# Minibinder design against a phasin domain-containing protein

The target was a phasin domain-containing protein from Ectothiorhodospiraceae.

Target sequence: MNTSALNPYAMPLQRLLVSPLKALTGLTLVYLERLMLEQLDSAQRQHTQVIELARQGLPVTTGDEPQALLHAQEQALRRWQDEVLGAAKVQARLHALYLEHVQILNRHTSEGLSQALRHEPARQAA

Starting binder sequence: MSESKEMKLAVIEYLIKDISSAVKSSGGSEEDIEFAEEELESYAKPFGLDPDFVREMFKKELKR

The predicted pose of the binder on its target:
Amino acid sequence: MNTSALNPYAMPLQRLLVSPLKALTGLTLVYLERLMLEQLDSAQRQHTQVIELARQGLPVTTGDEPQALLHAQEQALRRWQDEVLGAAKVQARLHALYLEHVQILNRHTSEGLSQALRHEPARQAA
Amino acid sequence: MSESKEMKLAVIEYLIKDISSAVKSSGGSEEDIEFAEEELESYAKPFGLDPDFVREMFKKELKR
């Protein structure tokens, strides 16, 4: 089914000019993969901190430690909250990096389109 | 940044695979290959990648 009838009207140049959409797709997929990996890494660290919080909360076993247990639980909660906020900052940084690269791609596409349009009118003058 | 560099490389590798597939689907004419090489090299420059390296990767992928 790969006859010229499938693409008789798709010029090679026009097909290659659709490439910016494919490049954007690739950039987006790489960004999403990185975001998911960072979310998984953060989830593993948060899981570790939640387990530590549970261990510190579990020994309501002796009366001599209630103030120390509460302080330890509060500190473990604060560390977990800091991890959550830190993960959000990492995700915001990845998003900003993605947008920066989208801008590079948009500029490249705009420049290529402008050059193609300029060359097409100039060919008449010969 | 290490993450930015890996993102650029992964994007170029993705583009090479996608464009080589499109060239193969269109019959692999010399004209299409030249356009594809020029297109890929034009993406290499804004992302700071060596155009000759990108061209070699594309030619390798076409032979698969």

Nothing was measured in the laboratory; all structures and effects on binding are model predictions.

## 1. K8S/Y14F

Predicted affinity rose sharply with K8S/Y14F, and this candidate became the incumbent. Both sites lay in the binder's first helix. K8 had rested against target H101, and serine formed a hydrogen bond there instead. F14 kept the tyrosine's contacts with target G26 and L29 but left T25. A ring without a hydroxyl may have suited that largely nonpolar patch, though neither substitution could be credited alone.

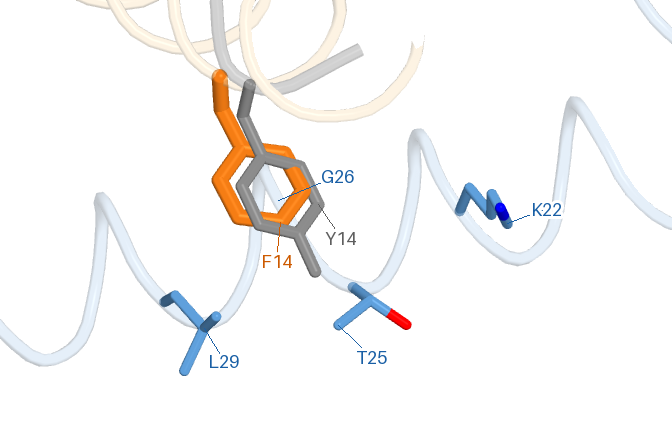
Y14F beside target K22, T25, G26 and L29, with the old side chain gray, the new one orange and target residues blue. Throughout, dashed lines are the polar contacts of just the one model drawn; a bond that most other predictions lack is treated as absent in the text.

## 2. E39R/F47K

The calculation strongly disfavored E39R/F47K, in the binder's second helix. No reliable placement on the target emerged. E39 had only grazed target S19, whereas F47 had nestled against target H101, I104 and L105. Putting a charge on that mostly hydrophobic surface was the likelier cause.

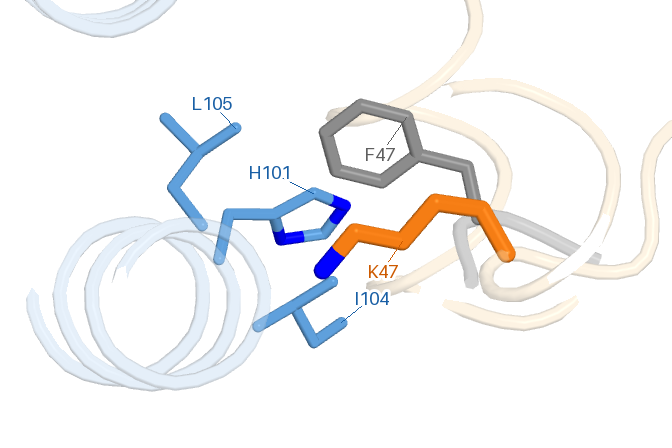
F47K laid onto the earlier design's pose, with target H101, I104 and L105.

## 3. E6P/P46F

E6P/P46F ranked far below the incumbent. Its binding geometry was uncertain. Binder E6 had made a backbone hydrogen bond with target R34, and P46 had sat against target H108. Proline lacks an amide hydrogen and could have disturbed the first helix, while phenylalanine may have been too bulky at 46.

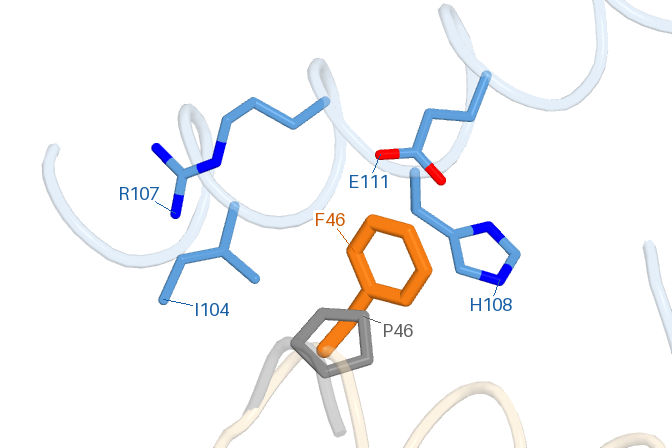
P46F near target I104, R107, H108 and E111.

## 4. E3D/V11Y/A22Y/Y43T

The candidate E3D/V11Y/A22Y/Y43T was predicted to be severely damaging. The model could not place it with confidence. In the incumbent, E3 had formed a salt bridge with target R93, V11 had met target L27, and A22 had brushed target Y9. Binder Y43 had spanned target A23, L105 and H108, a reach that threonine probably could not match, but any of the substitutions might have contributed.

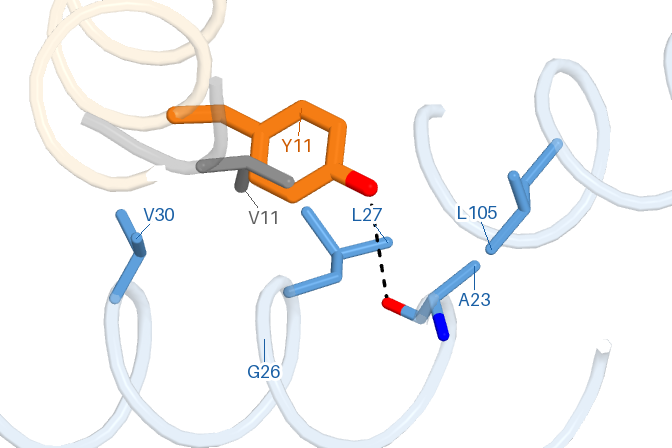
V11Y among target A23, G26, L27, V30 and L105.

## 5. E6A/M7Q

With E6A/M7Q, predicted affinity fell steeply. Binder A6 lost the backbone hydrogen bond to target R34. M7 had lain against target L27, L97 and H101, but glutamine retained only the histidine, and binder F47 also lost target L105. A polar amide seemed a poor replacement for methionine between the leucines, although the change at 6 may have added to the loss.

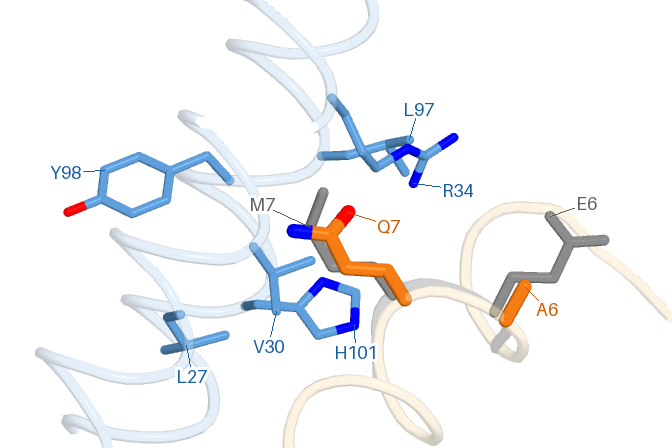
M7Q and E6A with target L27, V30, R34, L97, Y98 and H101.

## 6. A10Y/V11A/E39L/F47R

A10Y/V11A/E39L/F47R was heavily disfavored by the calculation. It yielded no dependable complex. Tyrosine added bulk where binder A10 had touched target V30, alanine shortened the side chain facing target L27, and leucine replaced the lightly engaged E39. Arginine again brought charge to the site facing target H101, I104 and L105, a plausible cause that could not be separated from the others.

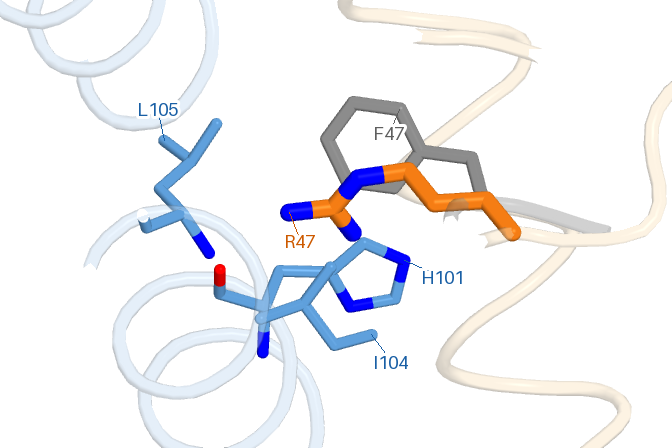
F47R superimposed on the earlier design's pose, beside target H101, I104 and L105.

## 7. F14L/A22V

F14L/A22V ranked lower than the incumbent. Binder L14 held target G26 but lost L29, and V22 had no stable partner where alanine had skimmed target Y9. The binder also shifted: M7 and V11 gained target V30 and A23, respectively, while Y43 lost A23 and F47 lost L105. Leucine may have covered the shallow surface at the glycine less well than a flat ring.

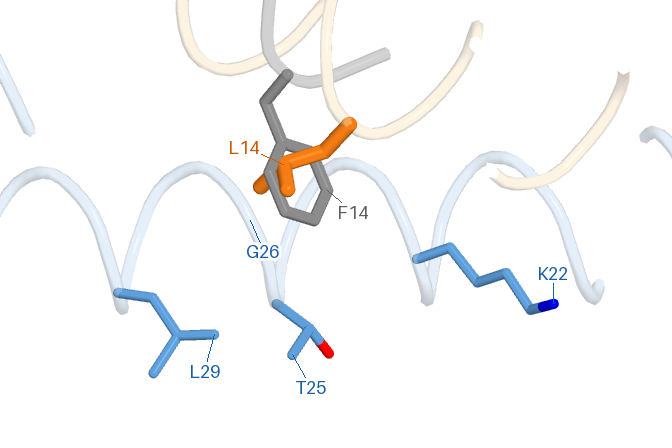
F14L with target K22, T25, G26 and L29.

## 8. E6L/S42R

E6L/S42R was predicted to be tolerated, with essentially no change, and the incumbent stayed. Binder L6 preserved the backbone hydrogen bond to target R34, and R42 hydrogen-bonded to target H108 as serine had. The acid at 6 therefore appeared dispensable, which pointed toward M7Q as the main problem in candidate 5.

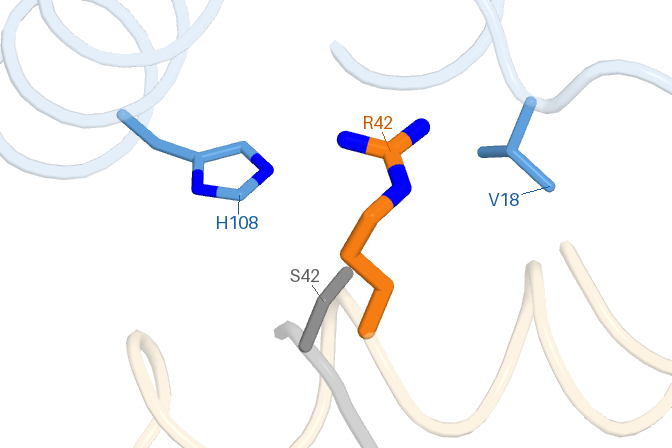
S42R near target V18 and H108.

## 9. S42L/F47S

Predicted affinity dropped a long way for S42L/F47S. No convincing bound arrangement was found. Leucine at binder position 42 could not offer a side-chain hydrogen bond to target H108, and serine at 47 was too small to cover target H101, I104 and L105. Since serine is neutral, losing the ring might have mattered even without an added charge.

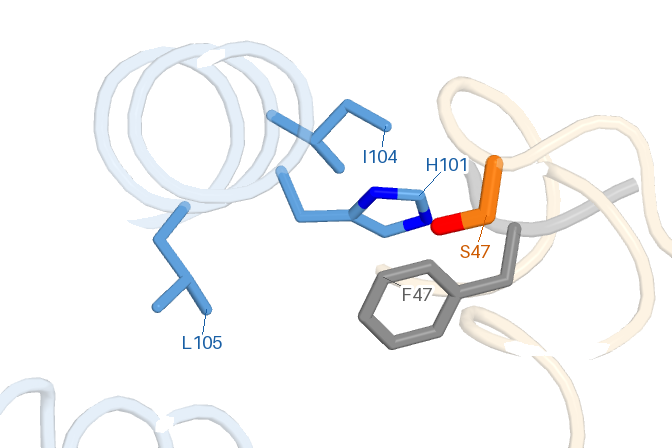
F47S facing target H101, I104 and L105.

## 10. E39N/P46A

The calculation favored E39N/P46A, which became the new incumbent. Where binder E39 had scarcely reached target S19, asparagine lay against target V18 and hydrogen-bonded to its backbone. The same loop drew in more of the binder, with L15 meeting V18, and I19 and V23 meeting target L16. A46 kept proline's contact with target H108. A neutral amide may have fitted the nonpolar loop better than an acid, and alanine may have steadied the second helix; their shares were unresolved.

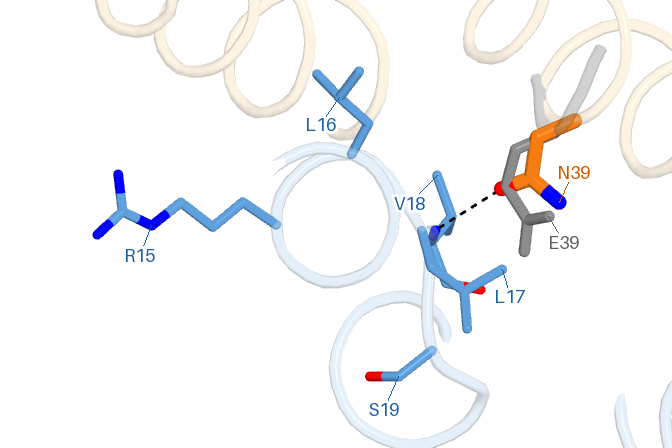
E39N beside the target stretch R15, L16, L17, V18 and S19.

## 11. L9K/F35I

L9K/F35I ranked about level with the incumbent and was not kept. Binder position 9 had no lasting target contact with either side chain. I35 retained target L13 and L17 but gave up phenylalanine's contact with L16, which binder V23 also lost. A smaller hydrophobic residue apparently sufficed for these loop leucines.

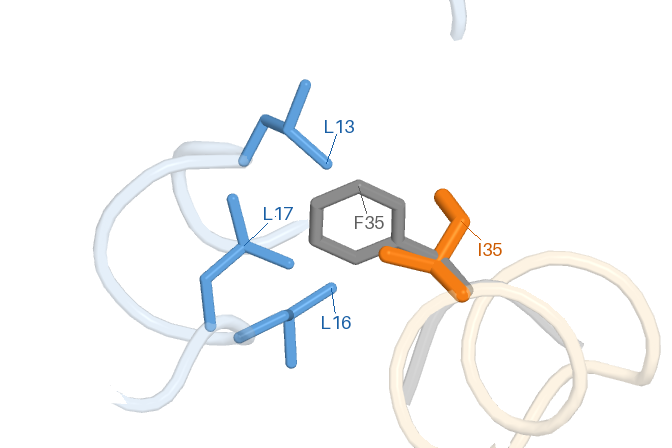
F35I with target L13, L16 and L17.

## 12. A10G/I19L

Predicted affinity hardly moved with A10G/I19L, so the incumbent remained. Without alanine's methyl group, binder G10 only just reached target V30. L19 met target L16 and V18 just as isoleucine had. The methyl seemed to contribute little, and either branched side chain appeared to suit the loop.

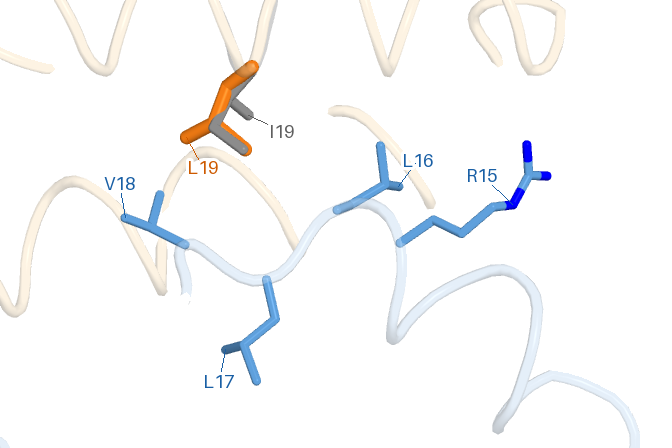
I19L next to target R15, L16, L17 and V18.

## 13. F14M/Y43H

F14M/Y43H was predicted to be very damaging. Binder M14 kept the contacts with target G26 and L29, so the visible loss was mainly at 43. Tyrosine had hydrogen-bonded to the backbone of target V18 and touched V18, A23, L105 and H108; histidine engaged only H108, albeit with a hydrogen bond. Binder D18 also lost its salt bridge to target K22. The shorter, more polar ring probably failed to bridge the loop and helices, though a cost from methionine remained possible.

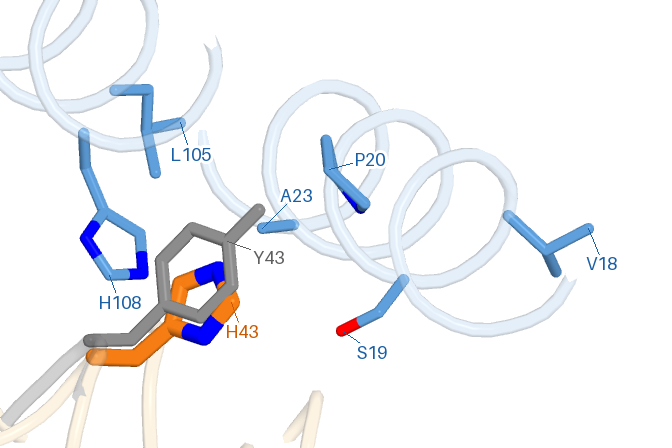
Y43H among target V18, S19, P20, A23, L105 and H108.

## 14. E3M/S8K/V11F/D18E

E3M/S8K/V11F/D18E was predicted to be advantageous and took over as the incumbent. Binder M3 exchanged the salt bridge to target R93 for contacts with R34, L94 and L97. F11 covered target A23, G26 and L27, where valine had met L27 and V30; glycine's lack of a side chain plausibly left room for the ring. Binder E18 kept the salt bridge to target K22 and also lay along it. K8 returned to resting on target H101, so serine's hydrogen bond was evidently not essential. Broader hydrophobic coverage could explain the gain, but no substitution was isolated.

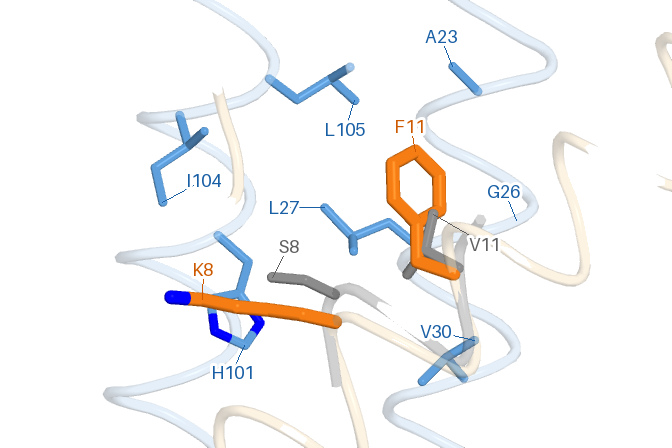
V11F and S8K with target A23, G26, L27, V30, H101, I104 and L105.

## 15. A10K/F14Y

The calculation was indifferent to A10K/F14Y, and it was not carried forward. Binder K10 touched target V30 as alanine had. F14 had lain against target K22 and G26; tyrosine kept G26 and hydrogen-bonded to the backbone of K22. The hydroxyl thus seemed acceptable in this setting, and its removal could not be assumed to explain candidate 1.

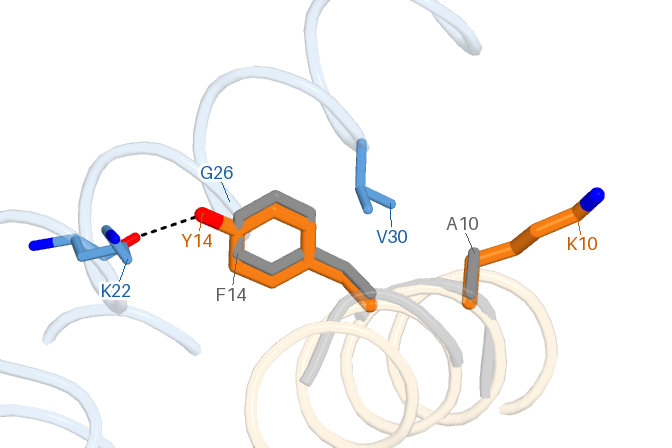
F14Y and A10K beside target K22, G26 and V30.

## 16. M7Q/F47K

M7Q/F47K ranked much lower than the incumbent. The model found no trustworthy position for it. Binder M7 had been surrounded by target V30, Y31, L94, L97 and H101, while F47 had covered H101, I104 and L105. Making both sites polar probably removed much of the hydrophobic burial, consistent with the earlier candidates carrying either substitution.

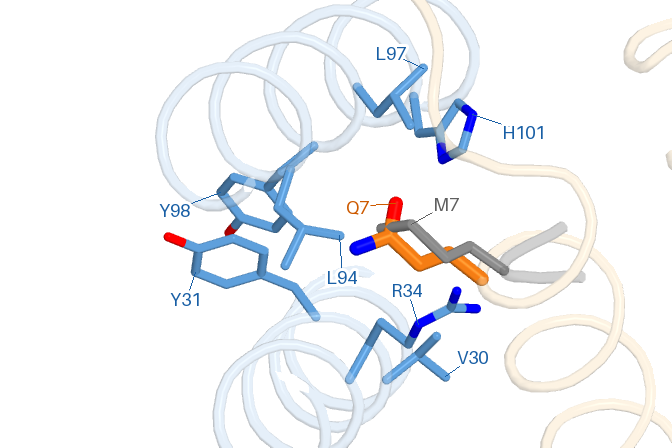
M7Q placed on the earlier design's pose, among target V30, Y31, R34, L94, L97, Y98 and H101.

## 17. L15I/Y43V

Predicted affinity fell with L15I/Y43V. Binder I15 kept target V18 and added A23, while V43 touched target H108, by then tyrosine's only steady partner. Nearby contacts rearranged, with binder M7 losing target L97, F11 losing G26 and F14 losing K22, though others formed. The contacts at the substituted sites did not explain the decline; two beta-branched residues may have strained the helices.

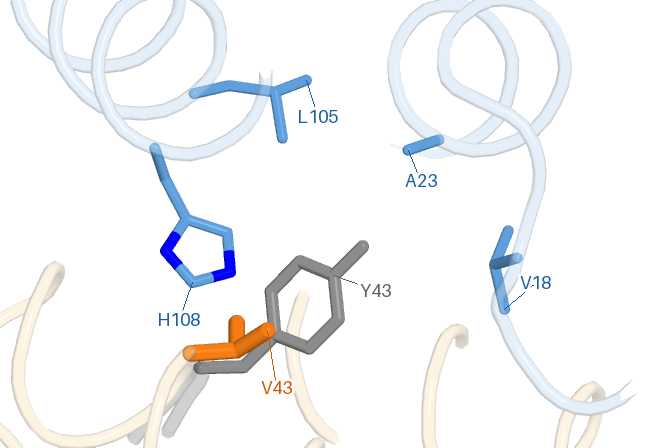
Y43V with target V18, A23, L105 and H108.

## 18. L9I/A22D

L9I/A22D was predicted to be tolerated without a gain, leaving the incumbent in place. Binder position 9 again made no stable contact. Binder A22 had only brushed target L16, and aspartate formed a salt bridge with target K22. That lysine already paired with binder E18, so another acid may have added little.

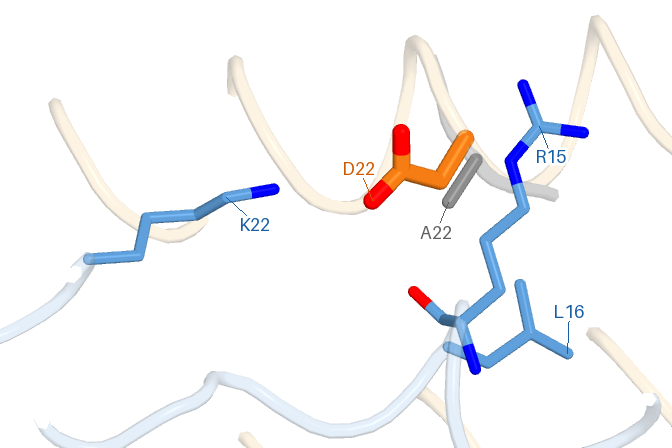
A22D near target R15, L16 and K22.

## The final design and the target's preferences

Candidate 14 was the best overall and ranked far above the starting binder. It differed by E3M/V11F/Y14F/D18E/E39N/P46A, with position 8 back to lysine.

Final binder sequence: MSMSKEMKLAFIEFLIKEISSAVKSSGGSEEDIEFAEENLESYAKAFGLDPDFVREMFKKELKR

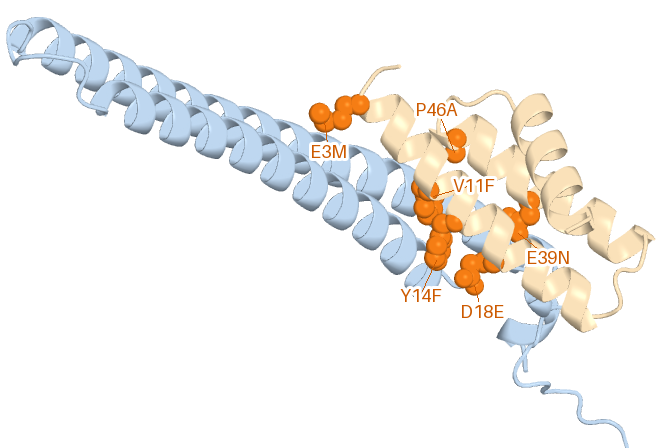
The final complex, with the target pale blue, the binder pale orange and side chains that differ from the start as orange spheres.

The predictions favored broad hydrophobic coverage of the target's helices. Binder M7 filled the site around target V30, Y31, L94 and L97, with M3 alongside, and binder F47 covered target H101, I104 and L105. Aromatic rings suited the surface around target G26: phenylalanine at binder position 11, and phenylalanine or tyrosine at 14. Tyrosine was preferred at binder position 43, beside target H108, where every replacement came in a lower-ranked candidate.

At the target loop containing L13, L16, L17 and V18, the calculations favored nonpolar side chains at binder positions 15, 19 and 35. N39 with A46 was also favored, although the asparagine's hydrogen bond did not persist in the final model. Polar contacts completed the interface, linking binder E18 to target K22, S4 to target H101 and E6 to target R34. Binder positions 6 and 9 accepted some variation, as did 10, 22 and 42, and extra polar contacts brought no consistent predicted gain.

The predictions argued most clearly against glutamine at binder position 7, charged or small polar residues at 47, and smaller residues at 43. Proline at 6, phenylalanine at 46, tyrosine or alanine at 11, and nonaromatic residues at 14 also deserved caution. Because every candidate combined substitutions, these preferences remained inferences from the pattern of predictions.